The target is a dinitrogenase iron-molybdenum cofactor biosynthesis domain-containing protein from Gammaproteobacteria.

Target sequence: MIKRYGFIVKAEHYQHPRDNTEMNTLGFSTQVVGVCSDEQAIVAAKSLIEQEVQVIELCGGFGVESAEKIIAELNSPIPIGYVTFNQQEQRKLTEVVSEIGDNINKA

Starting minibinder: GLITKKEAERRRKEILRRIERAGKRKPKGVSSEEIVAILADLYKLAKEVKKAGIMRKEVKKVAKLAKKIFGGPDASWDIRVLLDGIEETLNN

Structure prediction before any mutation:
């Protein structure tokens, strides 16, 4: 059974290895790791693999192009996947960010 | 109502000026919030010129410049989302 899971989140102000959290149970453990760049994501993924994580997912903040490049560079012995949004959800995301920008402009 | 060509041109010029000014500061650290604010205005203009069927070519030039200056893997997620949304709007 898959019991050790890793999730890597990319955001401007995260720093690896400072920013992380865990959710642990007897049957399943999750490590969530914050990074600020694709290079840090590679370092974080290597660390998770060394800790015997069985599967890694990359958050939607990387984008497909960056995620594919990270996967190719790692040449990992474990599966690494990434989050995508379907077309309709991607449009919703664009509207959310547009509203954030509108609020900044109003300030 | 539909945006007029005169208003669309005024907004296009204003947004272009903001992009160029921010582009000159890029080595000195333009915040992601400042860039998102500019791109939100460009996105709204893109939607309005598409709806009105005017100035798509002129606004595409501004969008290409914005992508050149603000885009890339080092850009924040918010910035990449807006750049992609603007491009989709103007191309479809």
């Amino acid at each position: 059974m898959i019991k050790r899971y890793g999730f890597i989140v990319k955001a401007e102000h995260y720093q690896h290895p400072r920013d992380n959290t865990e959710m642990n149970t007897l049957g399943f453990s999750t490590q969530v790791v914050g990074v600020c760049s694709d290079e840090q994501a590679i370092v974080a993924a290597k660390s998770l693999i060394e800790q015997e994580v069985q599967v890694i997912e990359l958050c939607g903040g990387f984008g497909v192009e960056s995620a594919e490049k990270i996967i190719a560079e790692l040449n990992s012995p474990i599966p690494i996947g990434y989050v995508t949004f379907n077309q309709q959800e991607q449009r919703k995301l664009t509207e959310v960010v547009s509203e954030i920008g509108d609020n900044i402009n109003k300030a | 109502g539909l945006i007029t060509k005169k208003e669309a041109e005024r907004r296009r010029k204003e947004i272009l000026r903001r992009i160029e000014r921010a582009g000159k500061r890029k080595p000195k650290g333009v915040s992601s919030e400042e860039i998102v604010a500019i791109l939100a205005d460009l996105y709204k203009l893109a939607k309005e010129v598409k709806k009105a069927g005017i100035m798509r070519k002129e606004v595409k030039k501004v969008a290409k410049l914005a992508k050149k200056i603000f885009g890339g893997p080092d850009a924040s997620w918010d910035i990449r989302v807006l750049l992609d949304g603007i491009e989709e709007t103007l191309n479809n």

All structures and binding outcomes here are computed predictions, not measurements.

## Step 1: W77R, D78N, V81I

In binder helix 4, Trp77 rests against the target's Gly60, Gly61, Phe85 and Leu93, Asp78 against its Val97, and Val81 against its Leu93, Thr94 and Val97. The mutated form is predicted to perform better than the starting design and becomes the incumbent, the design that further mutations build on.

Arg77 keeps only target Gly61, while Asn78 and Ile81 retain their predecessors' partners. These contacts do not explain the gain.

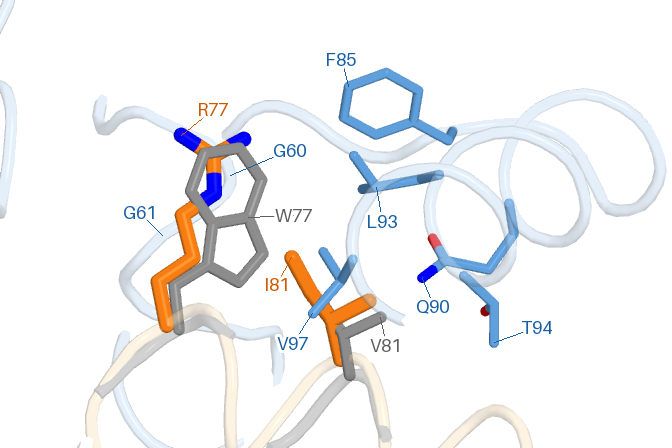
W77R and V81I, with old side chains in gray, new ones in orange, and target residues including Gly61, Leu93 and Val97 in blue. These views use one predicted model apiece and draw its polar contacts as dashes; the text follows the consensus of the predictions, so the two can differ.

## Step 2: Y43S, K47R

In binder helix 2, Tyr43 lies across target Thr94, Glu95 and Ser98 and hydrogen-bonds to that glutamate, which also forms a salt bridge with binder Lys47. Predicted affinity falls sharply relative to the incumbent.

The variant cannot be placed reliably on the target. Serine probably leaves the ring's space empty, though K47R may share the blame.

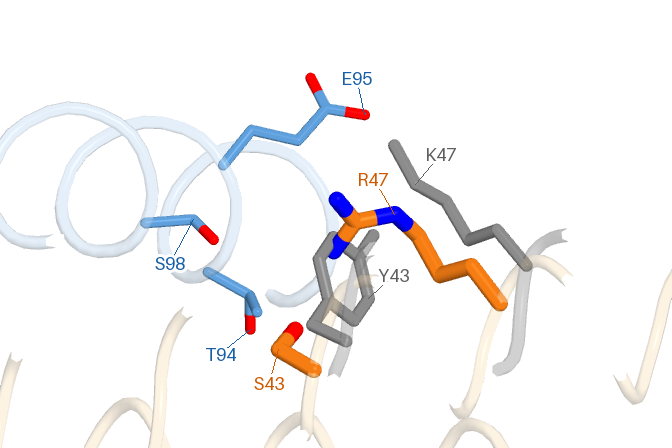
Y43S and K47R beside target Thr94, Glu95 and Ser98.

## Step 3: R77L, I81V

Binder Arg77 touches the target's Gly61, and Ile81 its Leu93, Thr94 and Val97. Modelled in complex, this variant is seemingly a weaker binder and is dropped.

Both new residues keep the same partners, so the contacts offer no explanation. Leucine may suit the backbone at this glycine less well than polar arginine does.

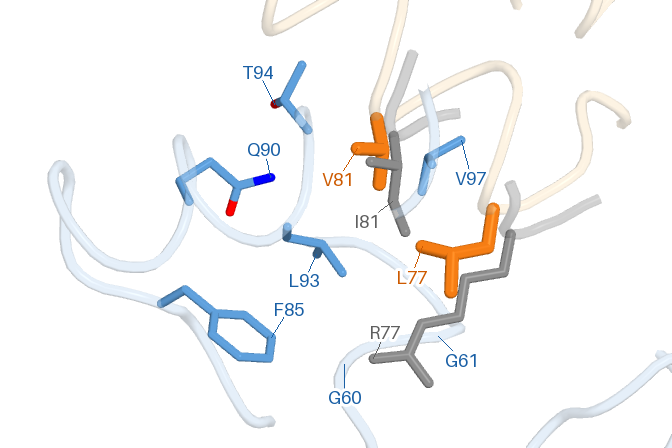
R77L and I81V near target Gly61, Leu93, Thr94 and Val97.

## Step 4: E33N, S76F, I81V

Glu33 in binder helix 2 touches target Ile104, Ser76 in the loop before helix 4 has no steady partner, and Ile81 meets target Leu93, Thr94 and Val97. This form is predicted to outperform the incumbent and replaces it.

Phe76 settles against target Lys10, Ala11, Glu12 and Cys36, while Asn33 and Val81 inherit the old contacts. Hydrogen bonds appear from binder Ser32 to target Glu12 and, through backbone, from binder Pro73 to target Lys10. Surface buried by the ring is the likeliest benefit, although S76F is not tested alone.

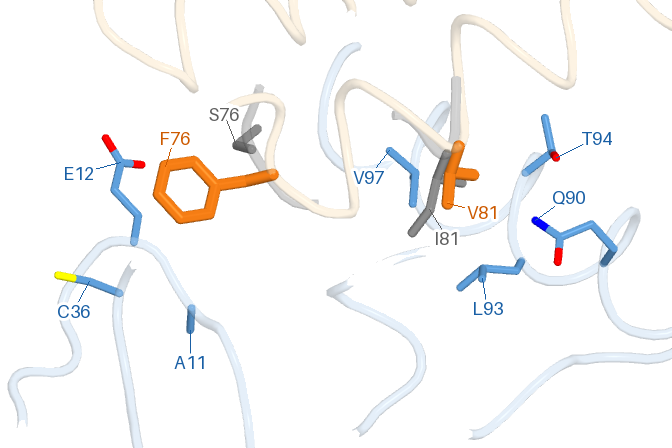
S76F and I81V with target Ala11, Glu12, Cys36, Leu93 and Val97.

## Step 5: V36I, V81I

Val36 in binder helix 2 touches target Ile104, and binder Val81 still meets target Leu93, Thr94 and Val97. Computed affinity falls, so both valines stay.

The isoleucines reach nothing new, and binder Phe76 loses target Lys10 and Cys36. The added bulk may shift the binder enough to unseat that ring, which was absent when Ile81 was accepted in step 1.

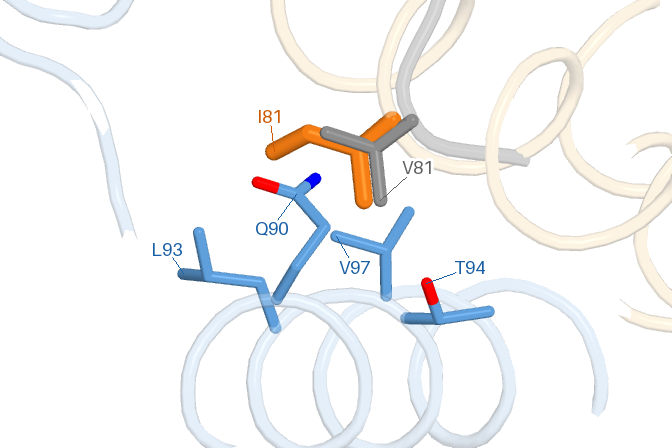
V81I among target Gln90, Leu93, Thr94 and Val97.

## Step 6: D41E, G85N

Asp41 in binder helix 2 hydrogen-bonds to the target's Asn105, close to its like-charged Asp102. Gly85 in helix 4 grazes target Thr94. The modelled variant appears to be a much weaker binder and is discarded.

Glu41 keeps both the bond and the unfavorable neighbor, and Asn85 hydrogen-bonds to target Thr94. Among other shifts, binder Pro73 loses its bond to target Lys10, and binder Tyr43 fits less closely against target Glu95. Crowding by the larger side chains may outweigh the added bond.

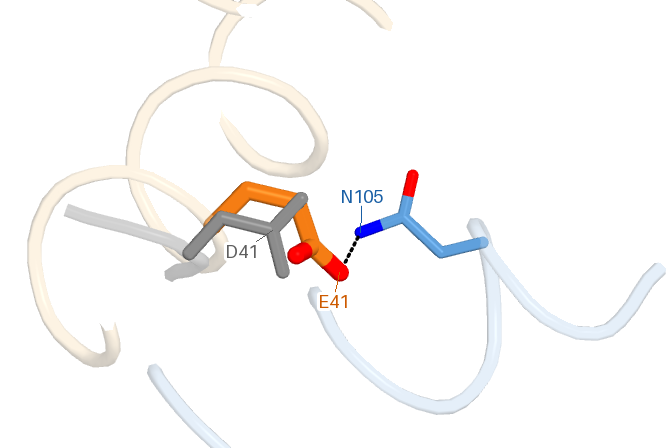
D41E next to target Asn105.

## Step 7: D74S, N78G

Asp74 in the binder loop has no lasting target contact, and Asn78 leans on target Val97. Against the target, this form is expected to perform better, and it becomes the incumbent.

Ser74 makes a backbone hydrogen bond with target Lys10 and also bonds to target Asp38, while Gly78 hardly reaches target Val97. Binder Pro73 trades target Lys10 for Glu65, and binder Arg77 adds target Gly60. Swapping a negative charge for a small hydroxyl near an aspartate plausibly helps, though the glycine may contribute.

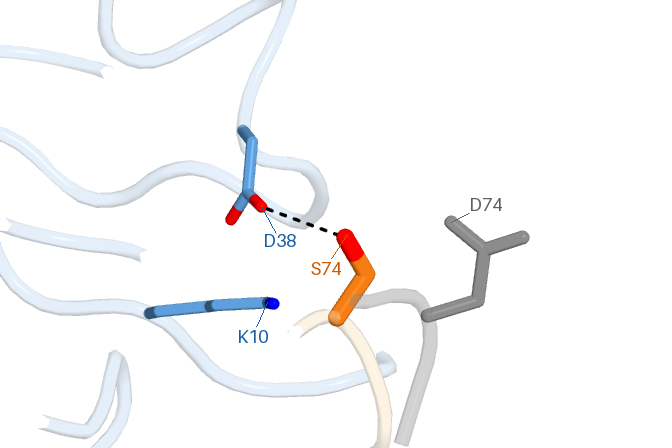
D74S with target Lys10 and Asp38.

## Step 8: R77N, L82T

In binder helix 4, Arg77 now lies against the target's Gly60, Gly61 and Leu93, and Leu82 against its Val97 and Ser98. Predicted affinity drops steeply, and the incumbent stands.

No dependable complex emerges. Both replacements are shorter and polar, so the helix may lose too much packing surface.

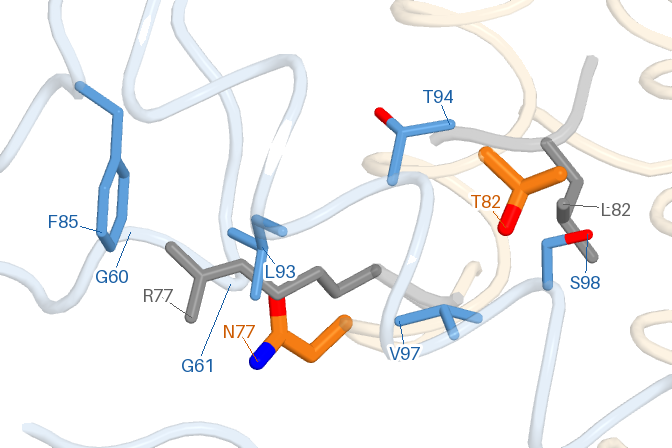
R77N and L82T near target Gly60, Gly61, Leu93, Val97 and Ser98.

## Step 9: N33K, P73D, R77W

Binder Asn33 touches the target's Ile104, Pro73 its Glu65, and Arg77 its Gly60, Gly61 and Leu93. In the model, this variant looks a far weaker binder and is rejected.

Lys33 keeps the same partner, and Trp77 adds target Lys10, Cys59 and Phe85. However, Asp73 sits near target Asp38 and Glu39, and binder Ser74 loses its hydrogen bonds. Charge repulsion and a disturbed loop probably outweigh the tryptophan's broader contact.

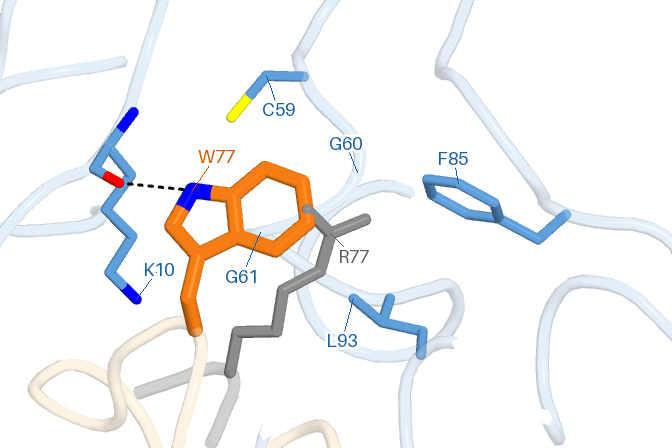
R77W amid target Lys10, Cys59, Gly60, Gly61, Phe85 and Leu93.

## Step 10: N33F, A37S, L82Q

Asn33 and Ala37 in binder helix 2 both touch target Ile104, and Ala37 has a backbone hydrogen bond to target Asn105. Binder Leu82 covers target Val97 and Ser98. This form is predicted to perform far worse than the incumbent.

Its placement is too uncertain to read contacts from. Polar groups at binder positions 37 and 82 may be costly to bury against nonpolar side chains.

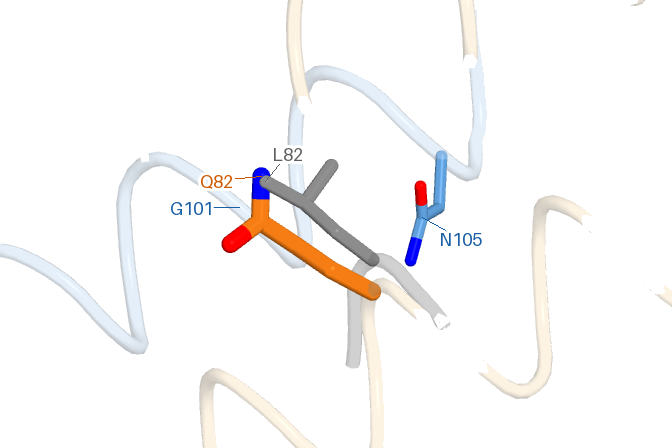
L82Q with target Gly101 and Asn105, the old binder overlaid on the new pose.

## Step 11: S74E, G78Y

Binder Ser74 bonds to target Lys10 and Asp38, while Gly78 only brushes target Val97. Computed affinity falls far below the incumbent's.

Tyr78 gains contact with target Val97 and Ile100, but Glu74 loses the serine's bonds and merely skims target Ser37. Binder Arg80 also loses its bond to target Gly60. An acid near target Asp38 is a likely liability, and the tyrosine may displace helix 4.

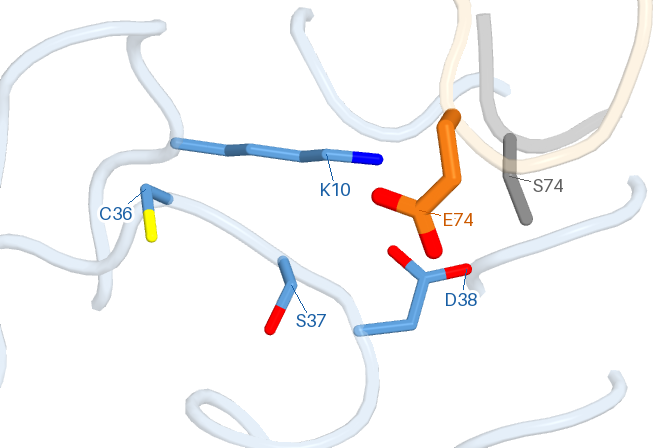
S74E beside target Lys10, Cys36, Ser37 and Asp38.

## Step 12: R18P, R80L, L82K

Arg18 in binder helix 1 hydrogen-bonds to target Asn105. In helix 4, Arg80 bonds to the backbone of target Gly60 and Gly61, and Leu82 meets target Val97 and Ser98. As modelled, the variant seems a much weaker binder and is set aside.

No convincing binding arrangement is found. Any of the mutations could be responsible: proline disrupts helices, leucine's side chain cannot hydrogen-bond, and lysine brings charge to a largely nonpolar contact.

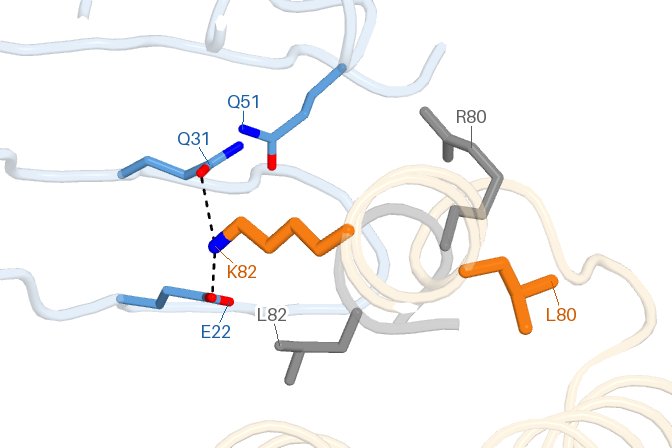
R80L and L82K with target Glu22, Gln31 and Gln51, the old binder superimposed on the new pose.

## Step 13: P73Y, A75Y, R77F

In the binder loop, Pro73 touches target Glu65 and Ala75 grazes target Lys10. Binder Arg77 meets target Gly60, Gly61 and Leu93. The aromatic form is expected to fare far worse than the incumbent.

Tyr73 finds no stable partner, Tyr75 reaches target Glu12, and Phe77 keeps only target Leu93. Binder Ser74 loses its bonds, and Phe76 leaves target Lys10, suggesting that the loop cannot seat properly with so many rings.

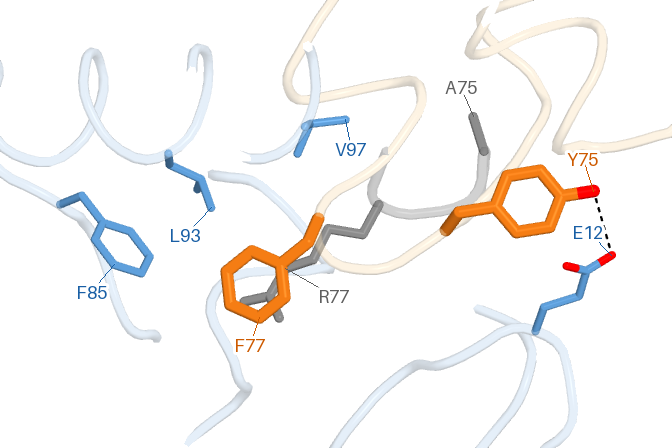
A75Y and R77F with target Glu12, Phe85, Leu93 and Val97, the old binder overlaid on the new pose.

## Step 14: S32N, F76S, G78S

Ser32 in binder helix 2 bonds to the target's Glu12, Phe76 covers its Lys10, Ala11, Glu12 and Cys36, and Gly78 skims its Val97. Predicted affinity declines relative to the incumbent.

Asn32 and Ser78 make only glancing contact, and Ser76 makes none that lasts. Binder Arg18 and Ser74 lose their hydrogen bonds too. This fits a role for Phe76 in anchoring the loop, without isolating it.

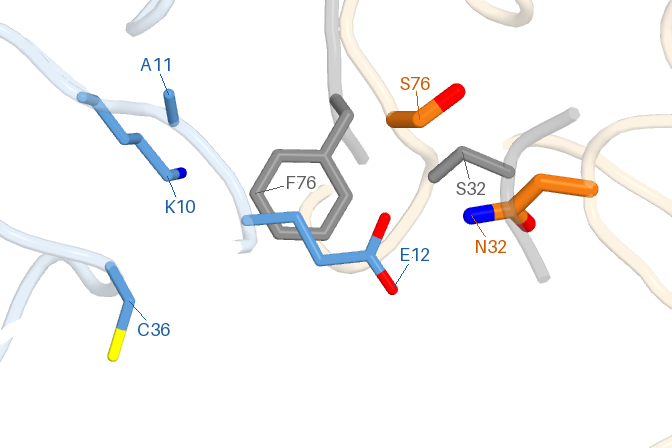
S32N and F76S near target Lys10, Ala11, Glu12 and Cys36.

## Step 15: S32H, S74Y, R77T

Binder Ser32 bonds to the target's Glu12 and Ser74 to its Lys10 and Asp38, while Arg77 rests on its Gly60, Gly61 and Leu93. The modelled variant seemingly binds far more weakly and is not kept.

His32 preserves the bond to target Glu12, but Tyr74 scarcely reaches target Lys10 and Thr77 has no steady partner. Binder Phe76 also loses target Lys10 and Ala11. The damage therefore probably centers on positions 74 and 77.

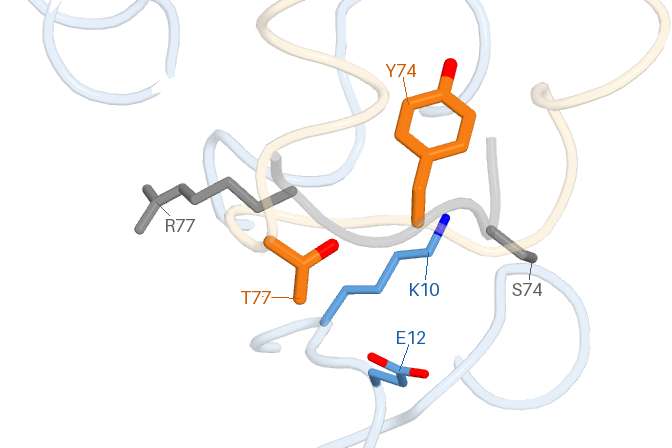
S74Y and R77T with target Lys10 and Glu12, the old binder superimposed on the new pose.

## Step 16: R18L, K44R, S74H

Binder Arg18 bonds to target Asn105, Lys44 in helix 2 forms a salt bridge with target Asp102, and Ser74 bonds to target Lys10 and Asp38. This form is predicted to perform worse than the incumbent.

Arg44 pairs with target Glu95 and Asp102 and bonds to target Ser98. Leu18 and His74, however, lose their predecessors' hydrogen bonds, which may mask a benefit from the arginine.

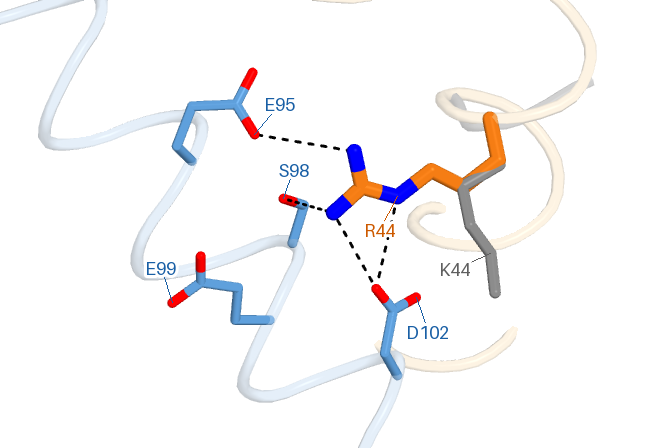
K44R among target Glu95, Ser98, Glu99 and Asp102.

## Step 17: S32A, A37I, D41L

Along binder helix 2, Ser32 bonds to target Glu12, Ala37 touches target Ile104, and both Ala37 and Asp41 bond to target Asn105. Computed affinity falls sharply, leaving the incumbent in place.

Ile37 presses against target Ile104 and Asn105, but Ala32 and Leu41 cannot make the old bonds. Binder Arg18 loses target Asn105, and Ser74 loses its bond to target Asp38. Nonpolar bulk seems a poor substitute for this polar network.

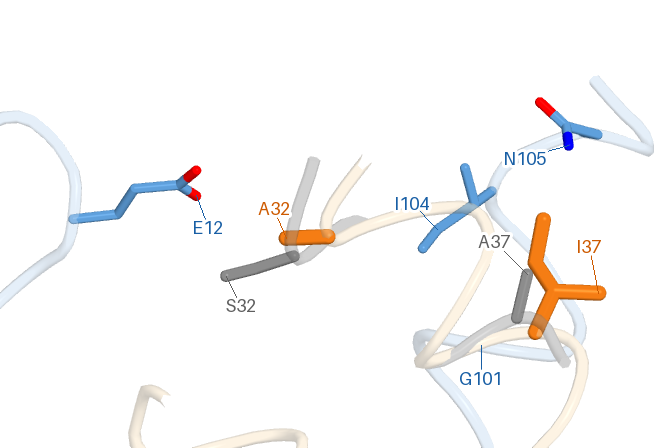
S32A and A37I near target Glu12, Gly101, Ile104 and Asn105.

## The final design

The best design overall comes from step 7. It carries E33N, D74S, S76F, W77R and D78G, has a confidently modelled interface, and is predicted to bind far better than the starting design.

Final sequence: GLITKKEAERRRKEILRRIERAGKRKPKGVSSNEIVAILADLYKLAKEVKKAGIMRKEVKKVAKLAKKIFGGPSAFRGIRVLLDGIEETLNN

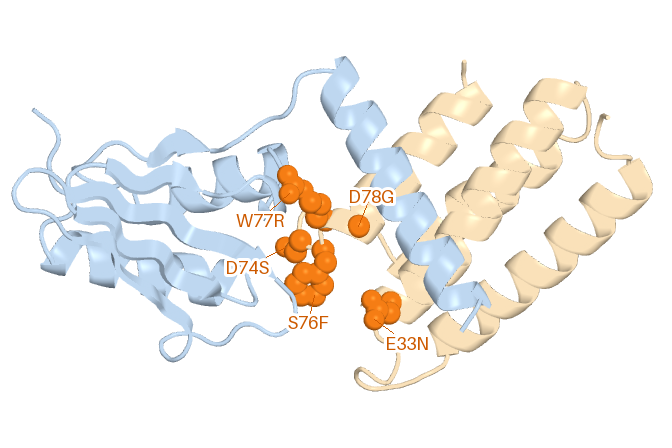
The final complex, with the target pale blue, the binder pale orange, and side chains that differ from the start as orange spheres.

## What this target wants

The predictions favor binder helices 2 and 4 lying along the target's helical stretch from Arg91 to Asn105, with a loop gripping the patch around target Lys10. Every step combines mutations, so individual preferences are inferred.

Along that stretch, the favored binder packs with Ala37, Ala40, Tyr43, Val81 and Leu82. Its Lys44, Lys47 and Glu88 pair with target Asp102, Glu95 and Arg91, respectively, and its Arg18 and Asp41 hydrogen-bond to target Asn105.

In the binder loop, the predictions favor proline at 73, a small hydrogen-bonding serine at 74 and an aromatic ring at 76, supported by Ser32 bonding to target Glu12. Binder arginines at 77 and 80 suit target Gly60 and Gly61.

The models argue against acids at binder positions 73 and 74, rings at 73 to 75, polar replacements for Leu82, shrinking Tyr43, and extra bulk at 36, 37, 41 or 85. Added contacts alone are a poor guide: several variants gain some while losing the bond between binder Ser74 and target Asp38, and all of those are predicted to bind more weakly.